Student: An isoleucine sits amid acidic side chains on a helical face of our target, an HPt domain-containing protein from Paracoccaceae. How does a 70-residue minibinder meet it?

Target sequence: MTESWAQAIIPQFLDLTASRQIEIEIERGNLEAGTDPKHAAREIGKIVHKIAGTAASLGFPGLGAQAQTVESLCHQAAASPARDLDPALKRHLLRALDDLNQELDRVLVTTV

Starting binder: NPFEIIIRMLEGLDKDQLEHSIRRIEKRIERYKKALKNTKDPQEAEALRARIELAEKVYKELKKMLAEAQ

The two are predicted to dock like this:
């Protein structure tokens, strides 16, 4: 099922994704405890957008789906007119990020 | 450059955020080293070593920033 062009770029995708996981973890901390959680959500959205756009076509549809879920929640957070994030939306986003991180660990390493 | 992107994201983190990030990166390094120990595929091992190298560079920078914040 994987095209030959896809096999040539999978190692590069995984290397980029490994670094993006670190970026996401930093911004998750900023989302949870920082003074500007909407900014953290916008930054997370940009990062997961890059994952969501290519993951399924390279043979990682579960990762792609979870990245899309996080991206959607990030857009909801950024679109809110309130200065602070709604606590229920923030909890939902944090849970989705934890699920995404577990999928990232599965894709990038054999142990979770 | 992934290292440069990550280092810029660390700017402005307070002491508690730096300590949290250090704990997270330590766990990530541990997971990668465990996976490296168990892998038999040379290409997977090379990829894991590269991921460990990046994570260790981030860890060293976090430790330096924490020391400067104290």
């Amino acid at each position: 099922m994987t095209e030959s062009w896809a096999q040539a770029i999978i190692p590069q995708f995984l290397d980029l994704t490994a670094s993006r996981q670190i970026e996401i973890e930093i911004e998750r901390g900023n989302l949870e405890a920082g003074t500007d959680p909407k900014h953290a959500a916008r930054e997370i959205g940009k990062i997961v957008h890059k994952i969501a756009g290519t993951a399924a076509s390279l043979g990682f549809p579960g990762l792609g789906a979870q990245a899309q879920t996080v991206e959607s929640l990030c857009h909801q957070a950024a679109a809110s007119p309130a200065r602070d994030l709604d606590p229920a939306l923030k909890r939902h986003l944090l849970r989705a990020l934890d699920d995404l991180n577990q999928e990232l660990d599965r894709v990038l390493v054999t142990t979770v | 450059n992934p290292f440069e992107i990550i280092i810029r994201m660390l700017e402005g983190l307070d002491k508690d955020q730096l300590e949290h990030s250090i704990r997270r990166i330590e766990k990530r390094i541990e997971r990668y080293k465990k996976a490296l120990k168990n892998t038999k595929d040379p290409q997977e091992a090379e990829a894991l070593r590269a991921r460990i190298e990046l994570a260790e560079k981030v860890y060293k920078e976090l430790k330096k920033m924490l020391a400067e914040a104290q």

Tutor: That is target I22, touched by binder I6, I25 and L54, one from each of three helices. Every structure and binding effect we discuss is a model's prediction, not an experimental result.

Student: In helix 1, binder P2 grazes target S19, and I6 rests on target I22. What does P2I+I6V do?

Tutor: Predicted affinity falls sharply, and no reliable binding mode emerges. Either mutation, or their combination, could be responsible.

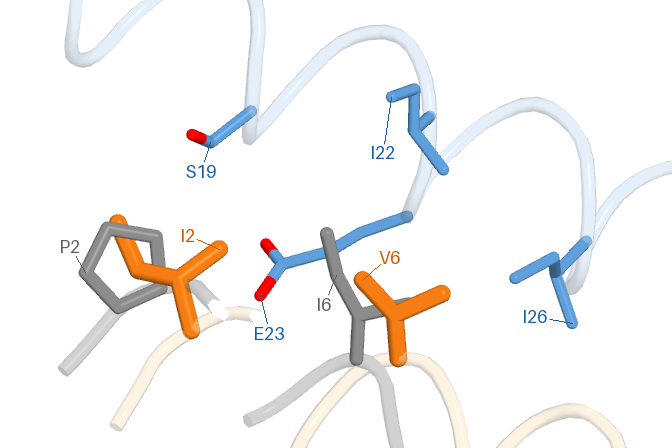
P2I+I6V near target S19, I22, E23 and I26, with old side chains gray, new ones orange and target residues blue. Here and below, any dashes link polar atoms that lie close in one sampled model; only those that persist from model to model count as bonds in the text.

Student: And I25V+R28D in helix 2? I25 touches target I22, while binder R28 hydrogen-bonds to target Q21 and N101 and forms salt bridges with target E25 and D105.

Tutor: The pair is computed to be strongly unfavorable, with no convincing complex. Aspartate would face two acids, so repulsion plausibly contributes.

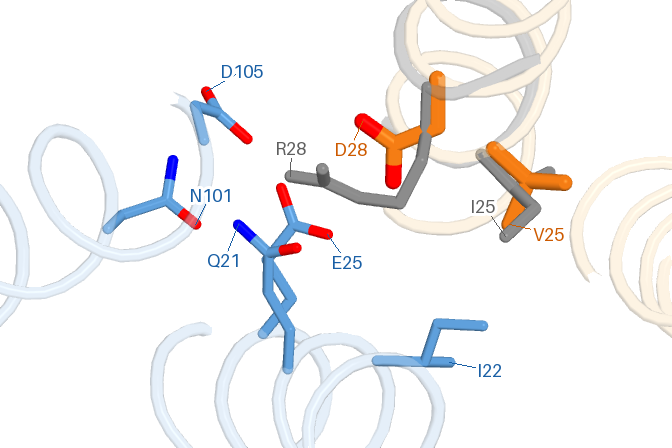
I25V+R28D overlaid on the earlier pose, with target Q21, I22, E25, N101 and D105.

Student: Binder Y32 lies against target V109, and L48 in helix 3 skims target L108 and V109. How does Y32I+L48W fare?

Tutor: Predicted affinity falls a long way. W48 reaches target V109, but I32 has no stable partner. Binder R51 trades its hydrogen bond to target L108's backbone for one to target Q21, and binder V58 replaces I25 against target I22, suggesting a shifted fit.

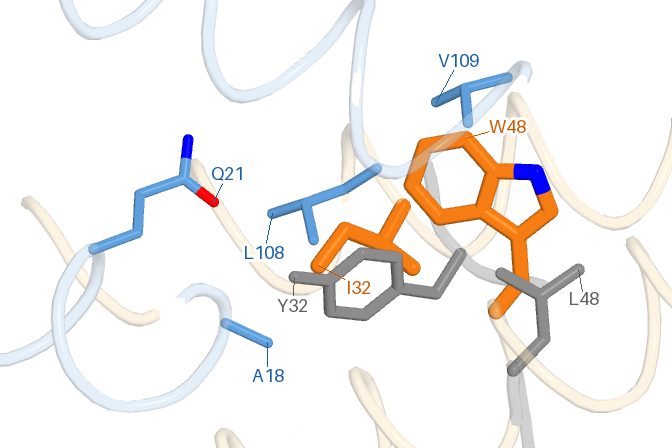
Y32I+L48W beside target A18, Q21, L108 and V109.

Student: What about R24K+R51F? R24 pairs with target E25. R51, in helix 3, forms a salt bridge with target D15, leans on A18 and hydrogen-bonds to L108's backbone.

Tutor: This design is computed to be very unfavorable, and its placement is uncertain. Lysine keeps its position's charge whereas phenylalanine does not, but their effects are mixed here.

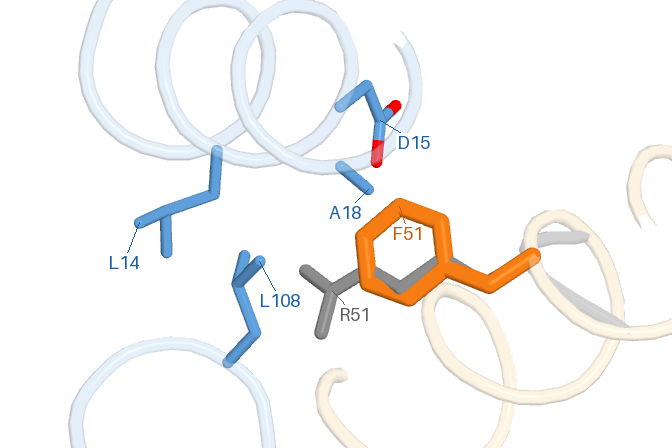
R51F overlaid on the earlier pose, near target D15, A18 and L108.

Student: Y32F+L54R changes the tyrosine on target V109 and the leucine against target S19 and I22. What happens?

Tutor: Predicted affinity falls steeply, leaving no dependable arrangement. A charge entering a packed spot may hurt, as may the missing hydroxyl.

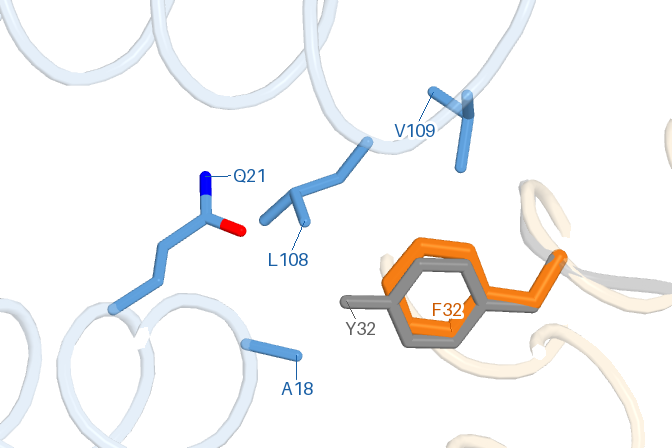
Y32F superimposed on the earlier pose, near target Q21 and V109.

Student: What if R51F comes alone, replacing the partner of target D15, A18 and L108?

Tutor: It is computed to be highly unfavorable, and the binder finds no clear seat. Phenylalanine can supply neither the salt bridge nor the hydrogen bond, on which the starting design seems to rely.

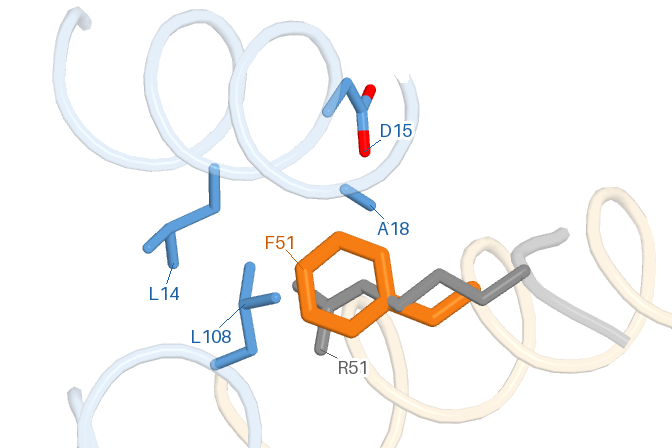
R51F beside target L14, D15, A18 and L108.

Student: Binder L10 covers target I26. How about L10F+R51I, which also replaces the arginine facing target D15?

Tutor: Predicted affinity falls heavily, with no trustworthy complex. Isoleucine also lacks arginine's polar tip, a possible cause, though F10 may contribute.

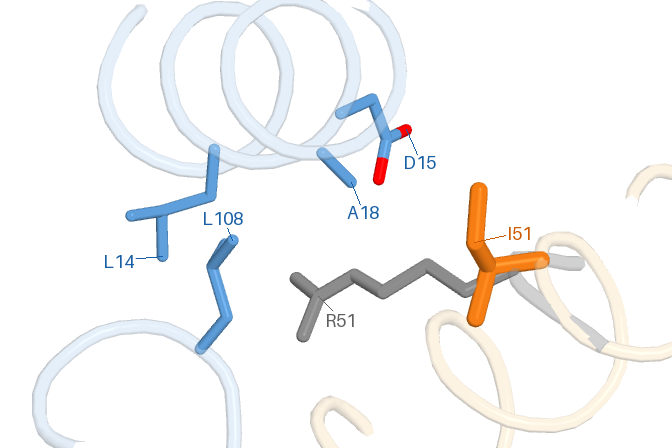
R51I placed on the earlier pose, near target D15, A18 and L108.

Student: R28H+R51N swaps the arginines paired with target E25, D105 and D15 for other polar residues. The result?

Tutor: It is computed to be markedly unfavorable, and the docking is unresolved. These shorter, largely neutral side chains probably cannot replace salt bridges.

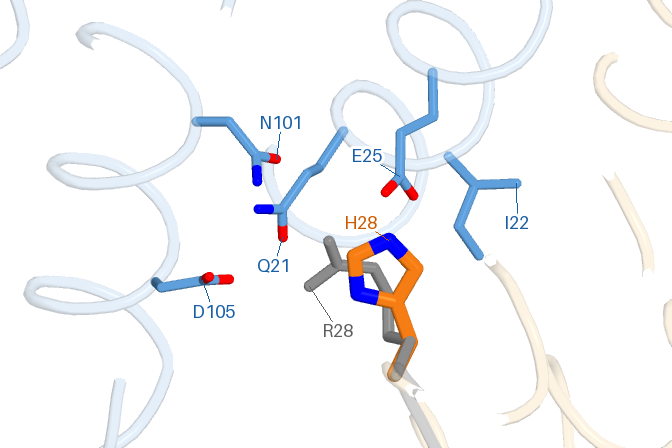
R28H overlaid on the earlier pose, near target Q21, E25 and D105.

Student: Binder A35 touches target V109, and binder R51 reaches target D15. What comes of A35Q+R51K?

Tutor: Predicted affinity falls greatly, without a credible binding mode. Charge alone may be insufficient at position 51, or glutamine may crowd target V109.

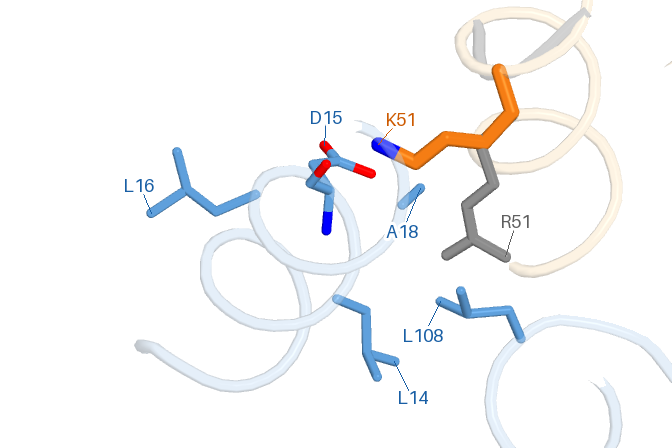
R51K superimposed on the earlier pose, near target D15, A18 and L108.

Student: Y32H by itself puts a different ring at target V109. How does that compare?

Tutor: It is computed to be strongly unfavorable, with no settled interface. Histidine is smaller and more polar, so it probably covers the valine less well.

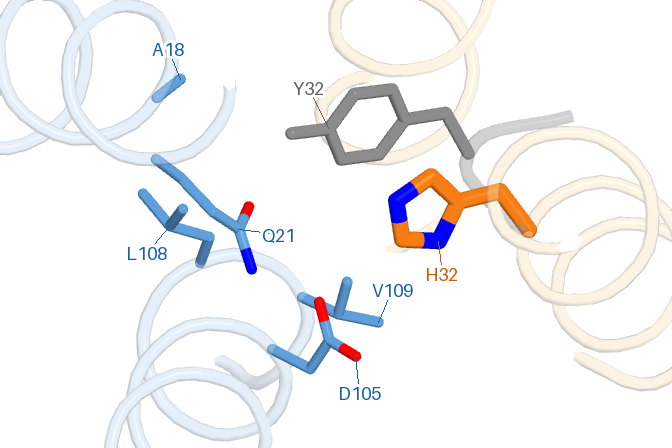
Y32H among target Q21, D105, L108 and V109.

Student: And L10M+R28Q, at the leucine on target I26 and the arginine between target E25 and D105?

Tutor: Predicted affinity falls sharply, and the new contacts cannot be trusted. Glutamine can hydrogen-bond but carries no charge, a plausible cost, although methionine's share is unknown.

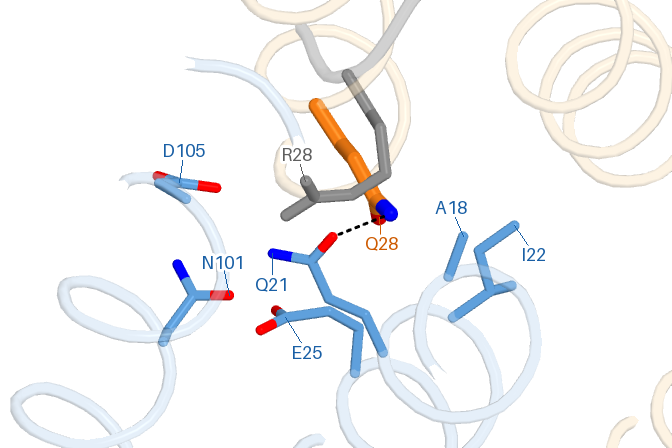
R28Q facing target Q21, E25, N101 and D105.

Student: Binder R31 forms a salt bridge with target D105, while A69 in helix 3 has no lasting contact. What does R31I+A69L give?

Tutor: Predicted affinity rises, and this replaces the start as the working design. I31 only brushes target D105 and V109, and L69 still lacks a partner. Binder H20 now meets target G29, Y32 hydrogen-bonds to target Q21, and binder R28 loses its hydrogen bonds to target Q21 and N101. These contacts don't clearly explain the gain.

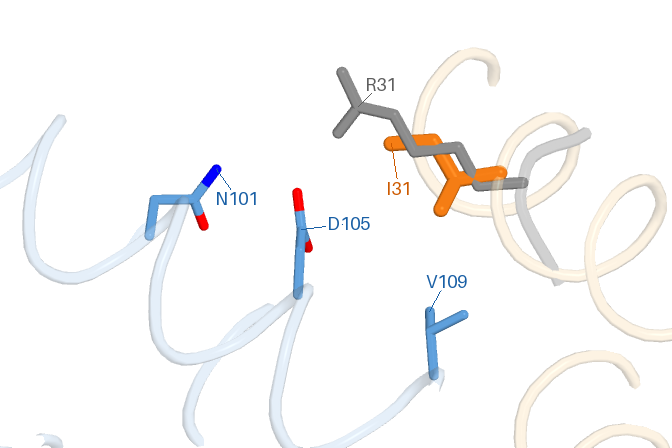
R31I near target N101, D105 and V109.

Student: Here binder A35 meets target V109, and R51 lies against target A18 and L108, bonding to the latter's backbone. What about A35I+R51Y?

Tutor: The combination is computed to be very unfavorable, with no reliable placement. Added bulk at 35 or the loss of arginine's tip could be the reason.

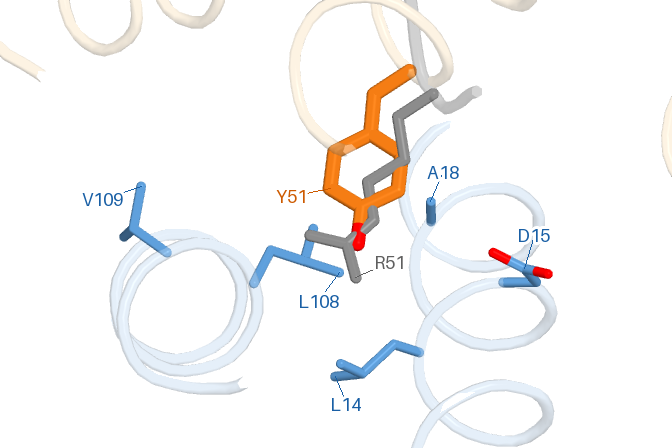
R51Y beside target D15, A18, L108 and V109.

Student: L10W+A55S alters the leucine on target I26 and an alanine just grazing target I22. How does it do?

Tutor: Predicted affinity falls far below the working design's, and the complex is ill-defined. Tryptophan may be too large there, and serine may weaken helix 3.

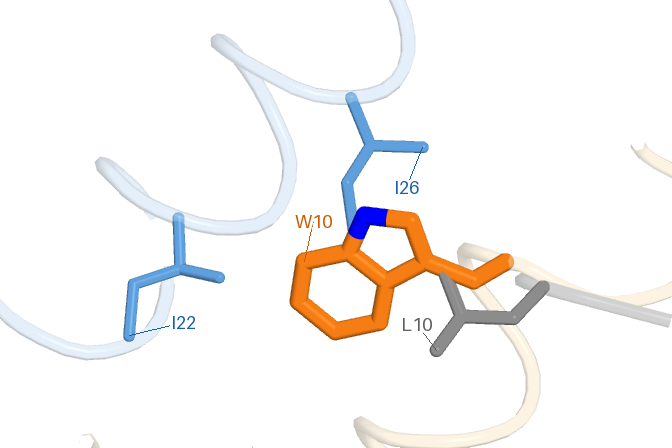
L10W overlaid on the earlier pose, with target I22 and I26.

Student: Binder R28 still touches target Q21 and pairs with target E25 and D105. What does R28A do alone?

Tutor: It is computed to be severely unfavorable, leaving no convincing fit. Alanine offers neither reach nor charge, which suggests those salt bridges matter and agrees with the aspartate, histidine and glutamine designs.

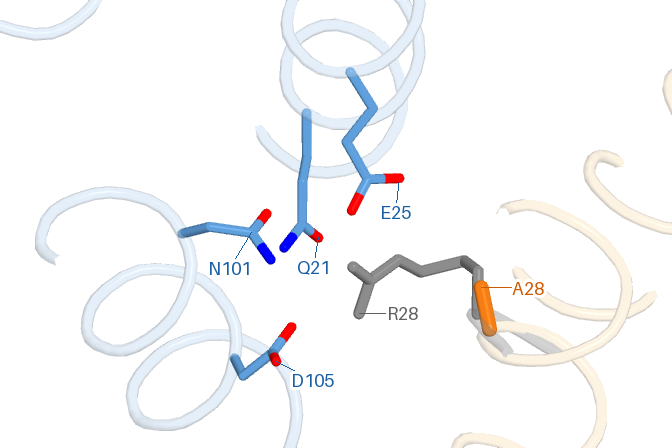
R28A placed on the earlier pose, near target Q21, E25 and D105.

Student: Binder H20 sits on target G29, and A35 on target V109. And with H20R+A35S?

Tutor: Predicted affinity falls steeply. With no dependable structure, contacts cannot explain it, and either mutation may be at fault.

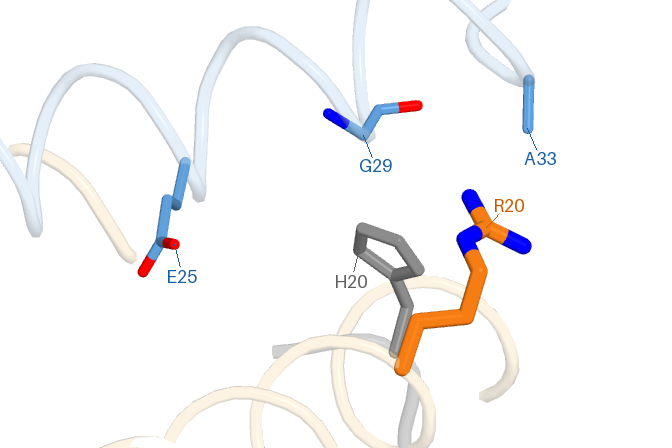
H20R superimposed on the earlier pose, near target E25, G29 and A33.

Student: In helix 1, binder M9 lies across target E23, I26 and E27. What follows from M9H?

Tutor: The mutation is computed to be favorable and joins the working design. Histidine keeps that packing and adds hydrogen bonds to both glutamates. A ring that donates hydrogen bonds probably suits this acidic patch better than methionine does.

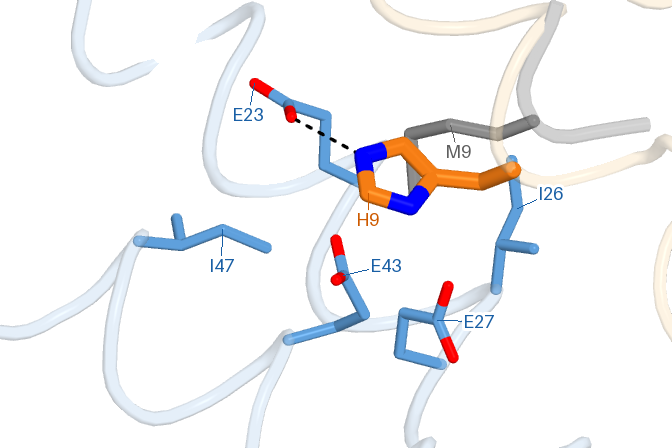
M9H among target E23, I26, E27 and E43.

Student: Binder Q17 now only skims target N30 and G34, and H20 brushes target G29 and E32. What of Q17R+H20Y?

Tutor: Predicted affinity rises, so both are carried forward. R17 hydrogen-bonds to target G29's backbone and rests on target A33, while Y20 lies over G29. Elsewhere, binder H9 reaches target E43, and R51 regains its salt bridge to target D15. The larger side chains may exploit the open surface around glycine, though neither earns sole credit.

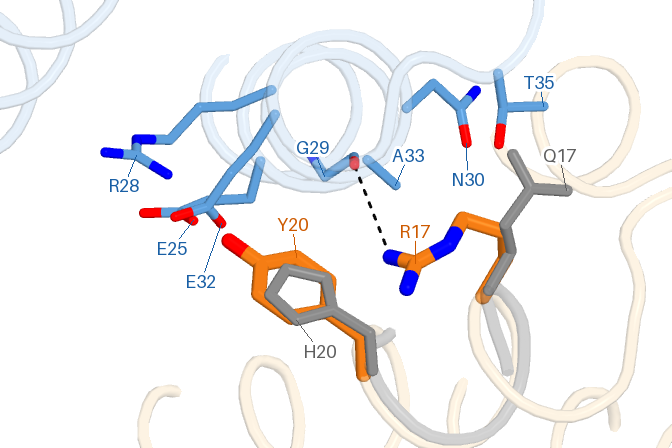
Q17R+H20Y near target G29, N30, E32 and A33.

Student: In this working design, I6 touches target S19 and I22, and R51 engages target D15, A18 and L108's backbone. How does I6V+R51F fare?

Tutor: Predicted affinity is about unchanged, and the working design stays. V6 keeps only target S19, while binder L54 picks up target I22. F51 nestles against target L14, D15, A18 and L108. R51F was very costly in the starting design, so perhaps the mutations gained since hold the binder in place and let packing substitute for polar bonds. V6 could also play a part.

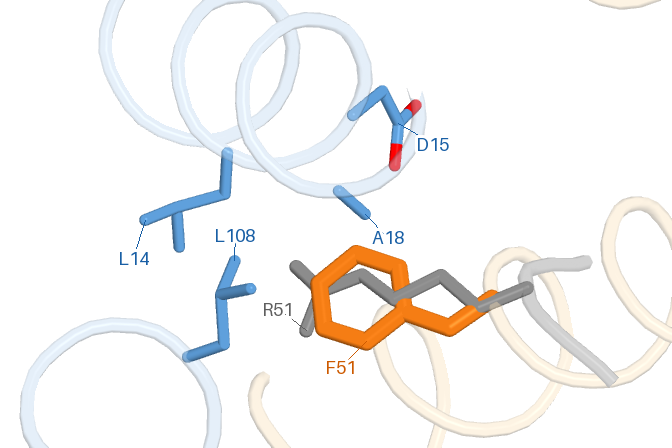
R51F with target L14, D15, A18 and L108.

Student: Which design is best overall?

Tutor: The one carrying M9H+Q17R+H20Y+R31I+A69L. Its predicted affinity is far above the start's, and its interface is modelled with confidence.

Final binder: NPFEIIIRHLEGLDKDRLEYSIRRIEKRIEIYKKALKNTKDPQEAEALRARIELAEKVYKELKKMLAELQ

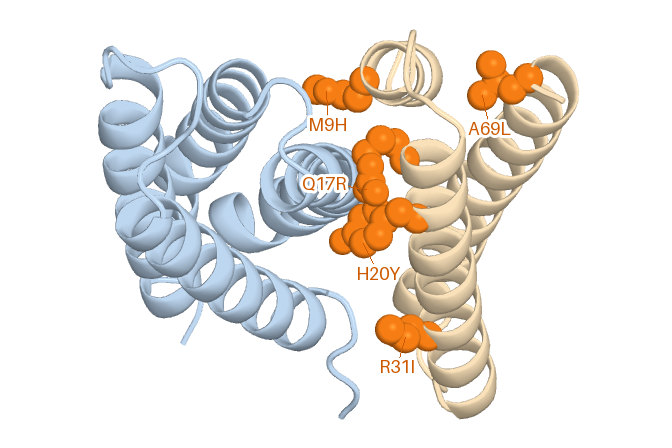
The whole final complex, target pale blue and binder pale orange, with side chains that differ from the start as orange spheres.

Student: So what does this target want from a binder?

Tutor: The predictions favor a nonpolar center, with binder I6, L10 and I25 over target I22 and I26, and binder L54 alongside. Around it, they favor partners for the target's acids: arginine at 28 for E25 and D105, arginine retained at 24 for E25, and histidine at 9 for E23 and E27. At the edges, they favor tyrosine at 32 on target V109, and arginine at 17 together with tyrosine at 20 around target G29.

Arginine is the safest predicted choice at 51, facing target D15, since phenylalanine is tolerated only in the improved binder, alongside I6V. The predictions argue against removing the positive charge at 28 or replacing the tyrosine at 32. More tentatively, because these mutations come only in pairs, they discourage aromatic rings at 10, a charge at 54 and replacing the alanine at 35.